# Designing an antibody Fv against IacB protein

Target, IacB protein: MHRVLFCIGINQNFMNATAEEGKQVWQAFSQMMQGIDELPGVTILGIMDDDRIMVGPSATAPWTAYIMADVPDYEAVVTACNFFRTIPVGDGTYKLWKYARVEARIGRELVVPE

Starting Fv, numbered sequentially along each chain: VH: EVQLVESGGGLVQPGGSLRLSCAASGYTFRLEELNWVRQAPGKGLEWVGWINAILKIKTYAADFKRRFTFSLDTSKSTAYLQMNSLRAEDTAVYYCAKETLSVDVSHQYIDVWGQGTLVTVSS VL: DIQLTQSPSSLSASVGDRVTITCSASQDIDGYLNWYQQKPGKAPKVLIYFASSLQSGVPSRFSGSGSGTDFTLTISSLQPEDFATYYCQQDFFAEETFGQGTKVEIK

The predicted pose of the binder on its target:
């Protein structure tokens, strides 16, 4: 069992999307989330959109959304990331990967010593 | 090792129907997605479509959307291609084919193919 | 509707020749292009994925290049086992497509 952080970054194709195209991208994102949740042995622990405000001196990486999950093996992580490459958007001309990138941080629960 | 075996091909008259099966064996991970590809005699490869049972998505090439239907029974590791309203131009060897799974997410291509099953549509 | 056009459709070559096959996409597919080899009576076998990455076990005489719309497969020194039909394939769009194929024959 691995603790995984899926880091998701939207790109200029999403930023330039029309309102209708943006709605279609969100429908594809919802399918991706459902796909991850339905993977055997996967437990989603939390999801985050960083759209409020940044506090601190650092420039962020290109990421804007995050999914933390417990995942049973590396194959499940690969499968989840490949949903971005396979899920069609709207009429099926494009895939989710056109609008967003995903990267997975694969690790374990952080244990803080007392 | 993973193997795919197609079955159900044969001779059928124009306007007829045929159901192809694709059985996976030796697979230690469950069959979650599958491609169908066909090749007419002496011709090139033609992607027919793809099904993913986890995402509940079926994508068909435009020429097949109205006549062909995919299904996948993950409990039996078997996929099905239902072909209706068959025409002479549907005569081809039909392959089922599976993409590789890898920790390298860019490492995605079709790497497991069945031997194919011949469908002949003729009077 | 995405089309992949291979050139040439066929060629004759001798053992040791350098062979170049092109694949042109009707729309930008980034680098999401694979190359397959198929021999008569056999299923296809991948050679190159993601435009330029060589599959494990494929001889180094095979190479791929390109991005966007124009892609090239090169065989630096043709061997007897390389006489086959070669296909490009894109999976950038939800509807995947193959090129029409390039048949490489003995001269």
């Amino acid at each position: 069992m691995h603790r995984v952080l899926f880091c998701i970054g939207i790109n200029q194709n999403f930023m330039n999307a029309t309102a209708e195209e943006g709605k279609q991208v969100w429908q594809a994102f919802s399918q991706m989330m459902q796909g991850i949740d339905e993977l055997p042995g996967v437990t989603i622990l939390g999801i985050m959109d960083d759209d409020r405000i940044m506090v601190g001196p650092s420039a962020t990486a290109p990421w804007t959304a995050y999914i933390m999950a417990d995942v049973p093996d590396y194959e499940a992580v690969v499968t989840a990331c490949n949903f971005f490459r396979t899920i069609p958007v709207g009429d099926g001309t494009y895939k989710l990967w056109k609008y967003a990138r995903v990267e997975a941080r694969i690790g374990r629960e952080l244990v803080v010593p007392e | 090792e993973v193997q795919l075996v197609e079955s159900g091909g044969g001779l059928v008259q124009p306007g007829g129907s045929l159901r192809l099966s694709c059985a996976a064996s030796g697979y230690t991970f469950r069959l979650e997605e599958l491609n169908w590809v066909r090749q007419a005699p002496g011709k090139g490869l033609e992607w027919v479509g793809w099904i993913n049972a986890i995402l509940k998505i079926k994508t068909y090439a435009a020429d097949f959307k109205r006549r062909f239907t995919f299904s996948l029974d993950t409990s039996k590791s078997t996929a099905y291609l239902q072909m209706n309203s068959l025409r002479a131009e549907d005569t081809a060897v039909y392959y089922c084919a599976k993409e590789t799974l890898s920790v390298d997410v860019s490492h995605q291509y079709i790497d497991v193919w069945g031997q194919g099953t011949l469908v002949t549509v003729s009077s | 509707d995405i089309q992949l056009t291979q050139s040439p459709s066929s060629l004759s070559a001798s053992v040791g020749d350098r062979v170049t096959i092109t694949c042109s996409a009707s729309q930008d597919i980034d680098g999401y292009l694979n190359w397959y080899q198929q021999k008569p009576g056999k299923a296809p076998k991948v050679l190159i994925y993601f435009a330029s990455s060589l599959q494990s076990g494929v001889p180094s005489r095979f190479s791929g290049s390109g991005s966007g719309t124009d892609f090239t497969l090169t065989i630096s020194s043709l061997q007897p086992e390389d006489f086959a039909t070669y296909y490009c394939q894109q999976d950038f769009f939800a509807e995947e497509t193959f090129g029409q194929g390039t048949k490489v024959e003995i001269k």

All structures and binding effects described here were predicted by computation rather than measured.

## Round 1: light-chain F92->E

The light-chain swap F92->E, in CDR-L3, gave a much higher predicted affinity. Phenylalanine had only grazed target K95, whereas glutamate formed a salt bridge with target K98. Light-chain E96 also paired with target K95, although a few contacts elsewhere were lost. An acid probably suited this lysine-rich patch better than an aromatic ring, and the design became the parent for further swaps.

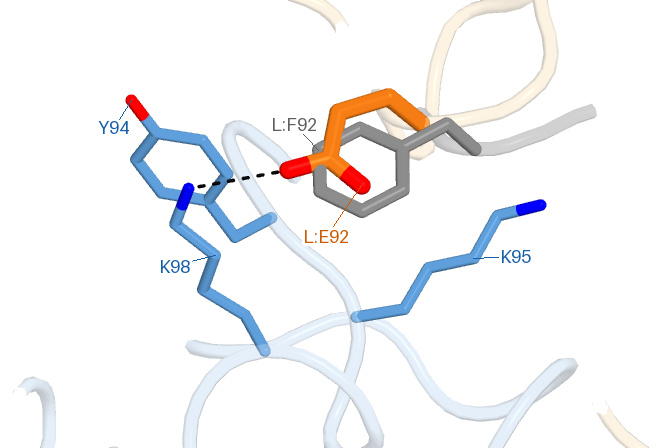
Light-chain F92->E near target Y94, K95 and K98, with the old side chain gray, the new one orange and target residues blue. In every panel, a dashed line is a polar contact in that particular model; the description keeps to bonds found in a majority of the models.

## Round 2: heavy-chain I57->N and light-chain F93->Y

With heavy-chain I57->N and light-chain F93->Y, the Fv was expected to be a far weaker binder. In CDR-H2, isoleucine had packed against target I87 and P88, but asparagine only brushed Q31 and P88. The tyrosine kept the phenylalanine's contacts with target T93 and Y94. Lost nonpolar packing was the likelier cause, though neither swap was tested alone. Both were discarded.

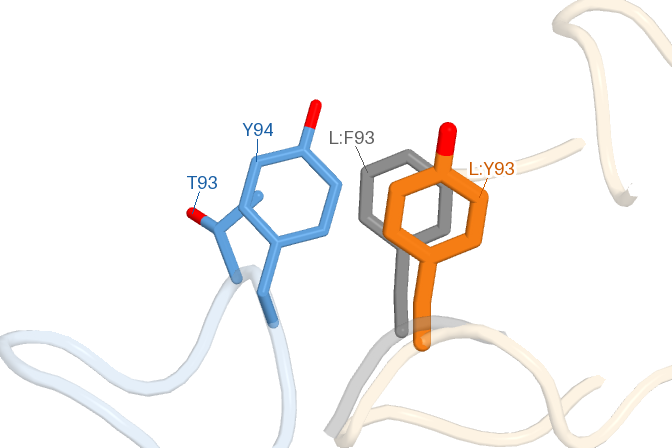
Light-chain F93->Y beside target T93 and Y94.

## Round 3: heavy-chain L55->W and T100->Y

Heavy-chain L55->W and T100->Y together were predicted to destabilize the complex severely. The CDR-H2 leucine had rested against target F83, T86 and I87, while the CDR-H3 threonine had made no consistent contact. The variant could not be placed reliably on the target, so its contacts were unknown. Either larger ring might have caused crowding. The parent was retained.

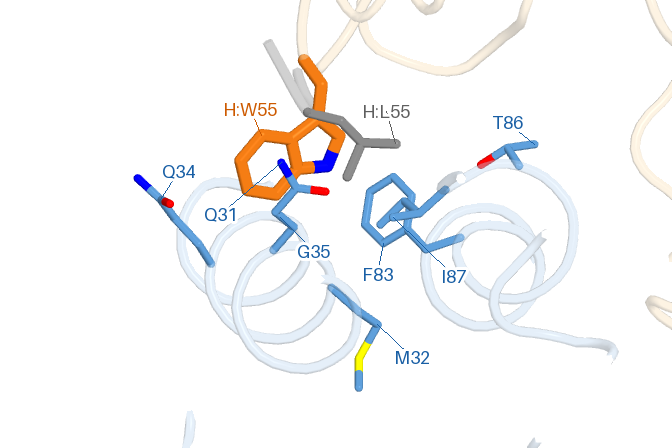
Heavy-chain L55->W with target residues including F83, T86 and I87.

## Round 4: light-chain D91->W

Predicted affinity was lower after light-chain D91->W. The CDR-L3 aspartate had formed a salt bridge with target R85 and backbone hydrogen bonds to R85 and K95. Tryptophan lay against R85 and kept only the K95 bond. Added surface apparently could not replace the charge pair, and D91 stayed.

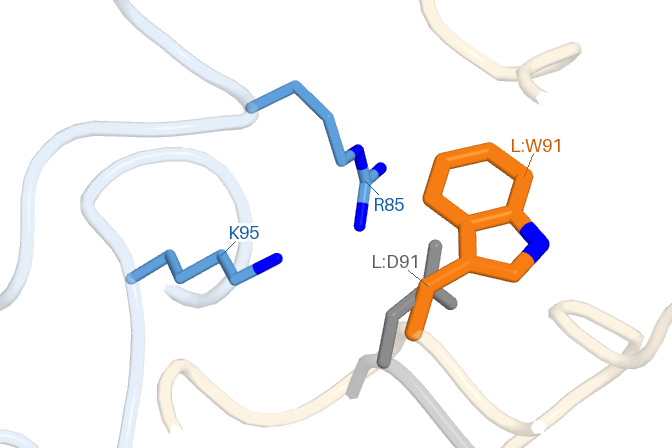
Light-chain D91->W beside target R85 and K95.

## Round 5: heavy-chain K56->R and light-chain E92->V

Combining heavy-chain K56->R with light-chain E92->V made predicted affinity much lower. Arginine preserved the lysine's salt bridge with target E38. Valine gained packing and a backbone hydrogen bond with target W97 but gave up the K98 salt bridge, and three other binder residues lost contacts with W97. Given round 1, removing the acid was the more plausible cause. Neither swap was kept.

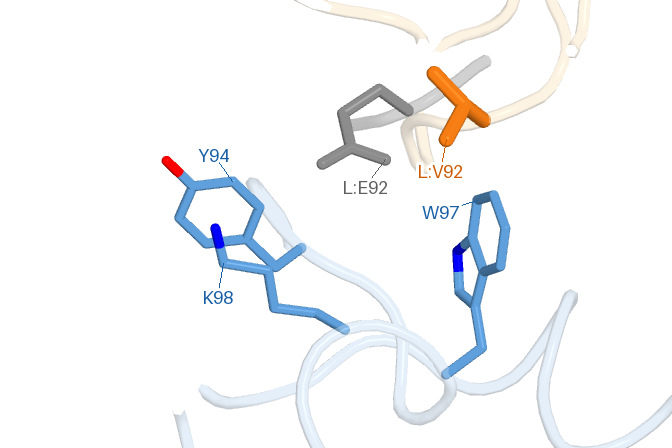
Light-chain E92->V near target Y94, W97 and K98.

## Round 6: light-chain Y32->N

Light-chain Y32->N, in CDR-L1, was expected to yield a weaker binder. Tyrosine had packed against target R85 and W97 and hydrogen-bonded to W97. Asparagine offered only a hydrogen bond to R85, and light-chain D91 lost its backbone bond to that arginine. The small amide probably could not span both target side chains as the ring had, so Y32 remained.

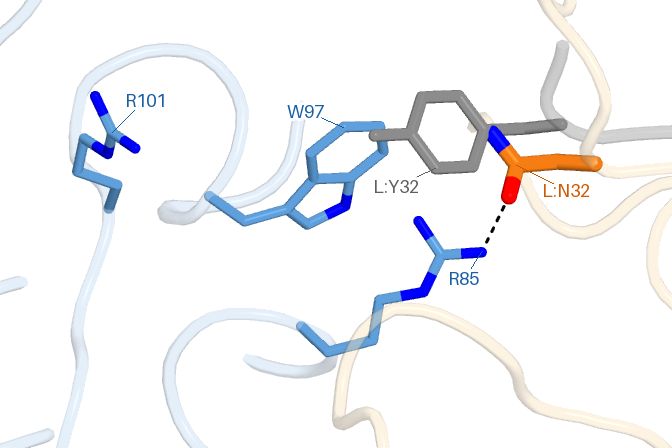
Light-chain Y32->N near target R85, W97 and R101.

## Round 7: heavy-chain I54->H and light-chain E95->L

The pair of heavy-chain I54->H and light-chain E95->L was predicted to stabilize the complex. In CDR-H2, histidine kept the isoleucine's packing against target G35, L39 and F83, reached E38, and hydrogen-bonded to the G35 backbone. Light-chain residue 95 only skimmed target G92 before and after. A ring able both to pack and to hydrogen-bond offered the clearer explanation, but its effect was not isolated. Both swaps entered the parent.

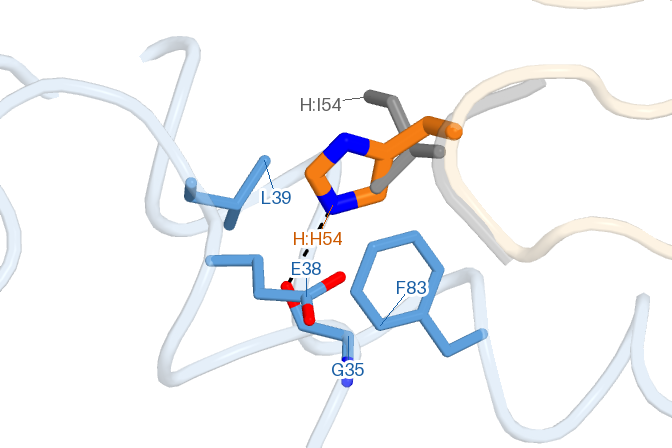
Heavy-chain I54->H among target G35, E38, L39 and F83.

## Round 8: heavy-chain F29->Y and L55->R

Heavy-chain F29->Y with L55->R produced what was expected to be a much weaker binder. The CDR-H1 phenylalanine had touched target E75, and no dependable binding arrangement emerged for the variant. Placing a charge against the nonpolar target residues F83 and I87 could have been costly, although the tyrosine might have contributed. Both swaps were dropped.

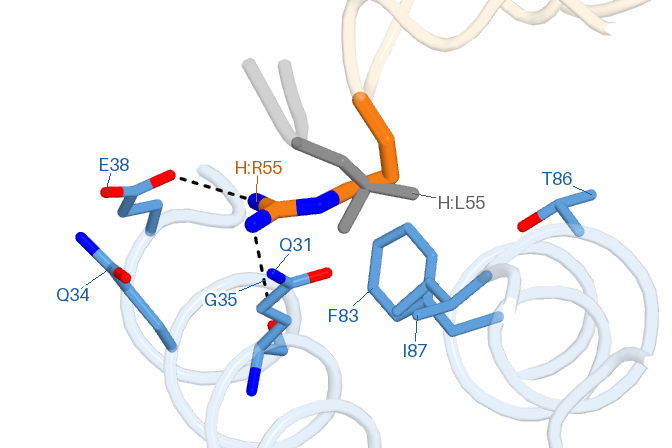
Heavy-chain L55->R with target residues including E38, F83, T86 and I87.

## Round 9: heavy-chain L55->T and light-chain L95->Y

Predicted affinity fell sharply with heavy-chain L55->T and light-chain L95->Y. The model again failed to settle on a position for the Fv. Threonine, shorter and more polar than leucine, may have covered target F83 and I87 poorly, but an effect of the tyrosine near target G92 could not be excluded. The parent stood.

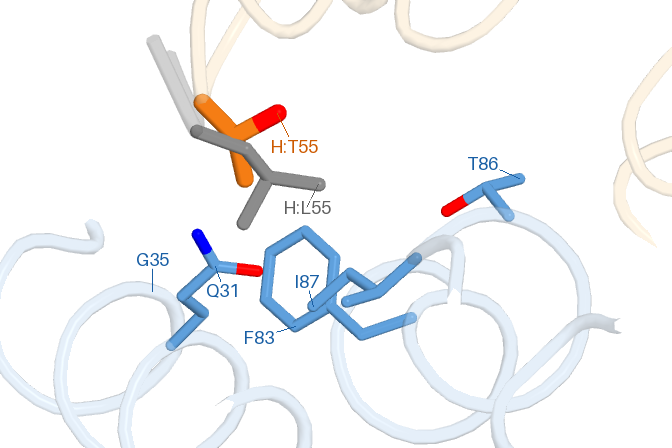
Heavy-chain L55->T near target F83, T86 and I87.

## Round 10: heavy-chain I57->L and S106->I

Heavy-chain I57->L and S106->I left predicted affinity essentially unchanged. Leucine held on to target I87 but not P88. In CDR-H3, serine had packed against target W97, whereas isoleucine made only glancing contact with R85 and W97. Alongside round 2, this suggested that nonpolar contact with I87 mattered more than the exact shape at position 57. Neither swap was adopted.

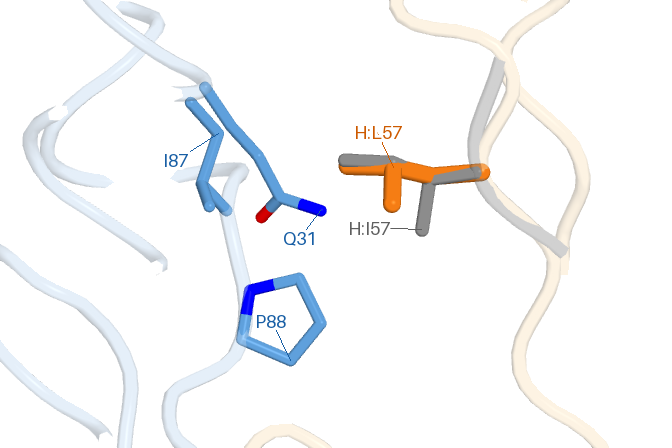
Heavy-chain I57->L near target Q31, I87 and P88.

## Round 11: heavy-chain V105->L

The CDR-H3 swap heavy-chain V105->L was predicted neither to stabilize nor to destabilize the complex appreciably. Leucine retained valine's packing against target C81, R85 and W97, adding N82 and a backbone hydrogen bond to R85. However, heavy-chain S106 lost contact with target W97, and heavy-chain Q108 switched its hydrogen bond from target N82 to K95. Gains and losses may have cancelled, and valine stayed.

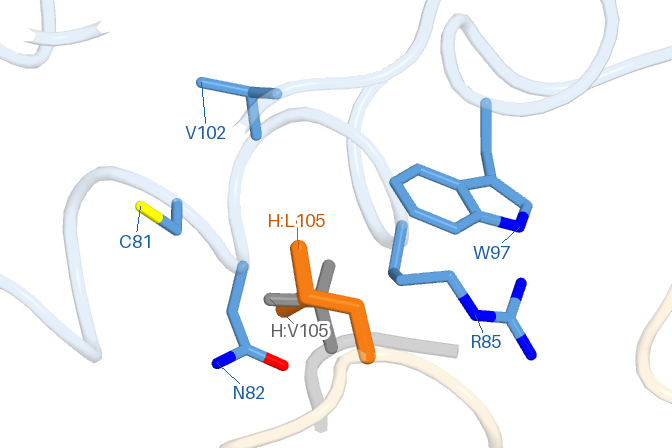
Heavy-chain V105->L with target C81, N82, R85 and W97.

## Round 12: light-chain L95->H

After light-chain L95->H, predicted affinity was about the same. Histidine packed against target G92 more fully than leucine had, but neighboring light-chain E96 lost its salt bridge with target K95. The closer contact brought no evident net benefit, so leucine was kept.

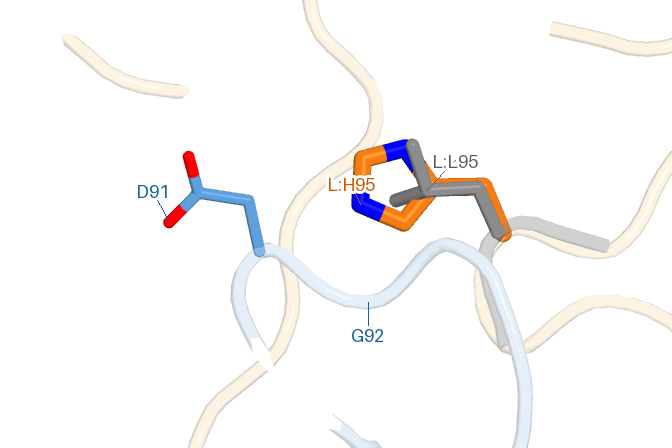
Light-chain L95->H beside target D91 and G92.

## Round 13: heavy-chain L31->Y and E33->N

Two CDR-H1 swaps, heavy-chain L31->Y and E33->N, were expected to make a stronger binder. Leucine had lacked any persistent contact, whereas tyrosine reached target L39 and T79. Residue 33 stayed in marginal contact with target T86. Light-chain A94 gained packing against target K95, while light-chain E96 lost its salt bridge there. The ring plausibly extended the interface, but removing the glutamate's charge could also have helped. Both swaps were carried forward.

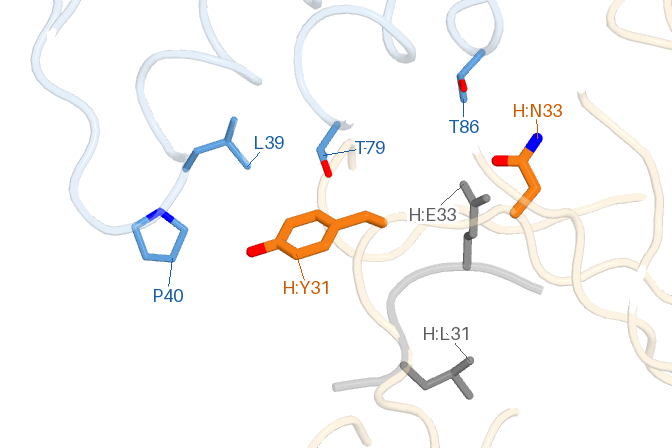
Heavy-chain L31->Y and E33->N near target L39, P40, T79 and T86, with the old binder laid onto the new pose.

## Round 14: heavy-chain L55->Y and S106->H

Heavy-chain L55->Y plus S106->H was predicted to destabilize the complex greatly. The modelled placement was too uncertain to show what replaced the contacts of L55 with target F83, T86 and I87, or of S106 with target W97. Larger, charged and smaller replacements for L55 had now all accompanied this result. That pointed to a close fit for leucine, although each came with a second swap. The parent was unchanged.

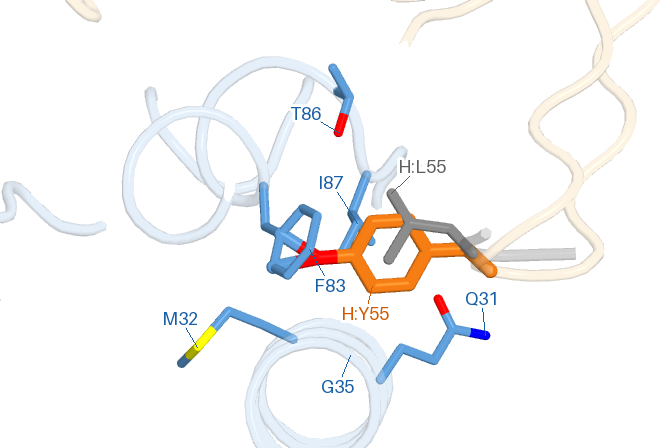
Heavy-chain L55->Y with target residues including G35, F83, T86 and I87.

## Round 15: heavy-chain Y31->R and Q108->R

With heavy-chain Y31->R and Q108->R, the Fv was expected to bind about as strongly as the parent. R31 kept contact with target T79 but lost L39. In CDR-H3, Q108 had hydrogen-bonded to target N82; arginine did so too, added bonds to the N82 backbone and T86, and packed against R85. One swap may have offset the other, or both may have mattered little. Neither was retained.

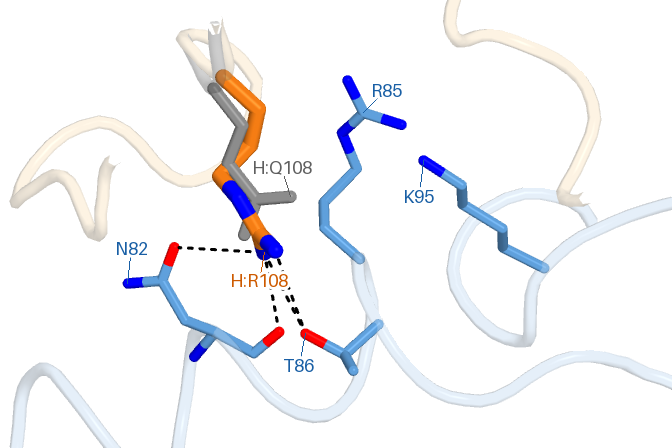
Heavy-chain Q108->R among target N82, R85, T86 and K95.

## Round 16: heavy-chain L101->F and Q108->N

Heavy-chain L101->F and Q108->N lowered predicted affinity. In CDR-H3, leucine had packed against target T79 and N82, while phenylalanine traded T79 for V78. Asparagine preserved the hydrogen bond to N82, and heavy-chain V105 lost its packing against target R85. The ring or the shorter amide may have shifted the loop, but the contacts did not settle the cause. Both swaps were set aside.

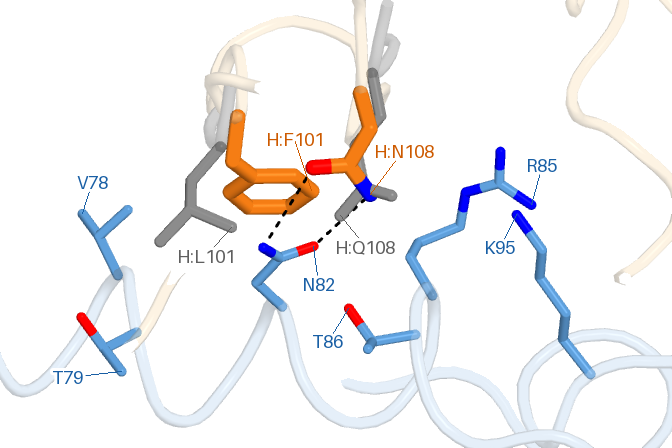
Heavy-chain L101->F and Q108->N near target V78, T79, N82 and R85.

## The final design

The best design came from round 13 and was expected to be a far stronger binder than the starting Fv, with a confidently modelled interface. It carried heavy-chain L31->Y, E33->N and I54->H, and light-chain F92->E and E95->L.

Final sequence: VH: EVQLVESGGGLVQPGGSLRLSCAASGYTFRYENLNWVRQAPGKGLEWVGWINAHLKIKTYAADFKRRFTFSLDTSKSTAYLQMNSLRAEDTAVYYCAKETLSVDVSHQYIDVWGQGTLVTVSS VL: DIQLTQSPSSLSASVGDRVTITCSASQDIDGYLNWYQQKPGKAPKVLIYFASSLQSGVPSRFSGSGSGTDFTLTISSLQPEDFATYYCQQDEFALETFGQGTKVEIK

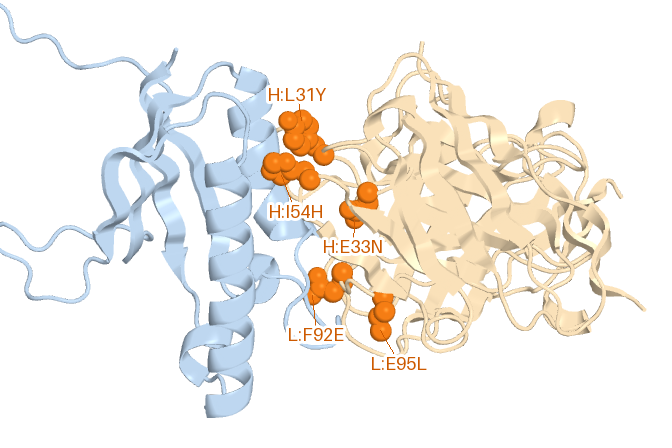
The final complex, with the target pale blue, the binder pale orange and side chains differing from the start shown as orange spheres.

## What the predictions favored against IacB

On the light chain, the predictions favored acids facing the target's basic residues, D91 for R85 and E92 for K98, and the ring of Y32 across target R85 and W97. Single swaps supported all three preferences.

On the heavy chain, the evidence came mostly from paired swaps. The target's F83, I87 and P88 patch favored aliphatic side chains: leucine at 55, and isoleucine or leucine at 57. Beside it, the favored design placed H54 against the target G35 backbone, Y31 against target L39 and T79, and a positive charge at 56 opposite target E38. In CDR-H3, it used L101 and Q108 at target N82, with valine or leucine equally suitable at 105.

The predictions argued against removing either light-chain acid, shrinking light-chain Y32, replacing heavy-chain L55 or making heavy-chain 57 polar. Extra contacts alone did not reliably raise predicted affinity.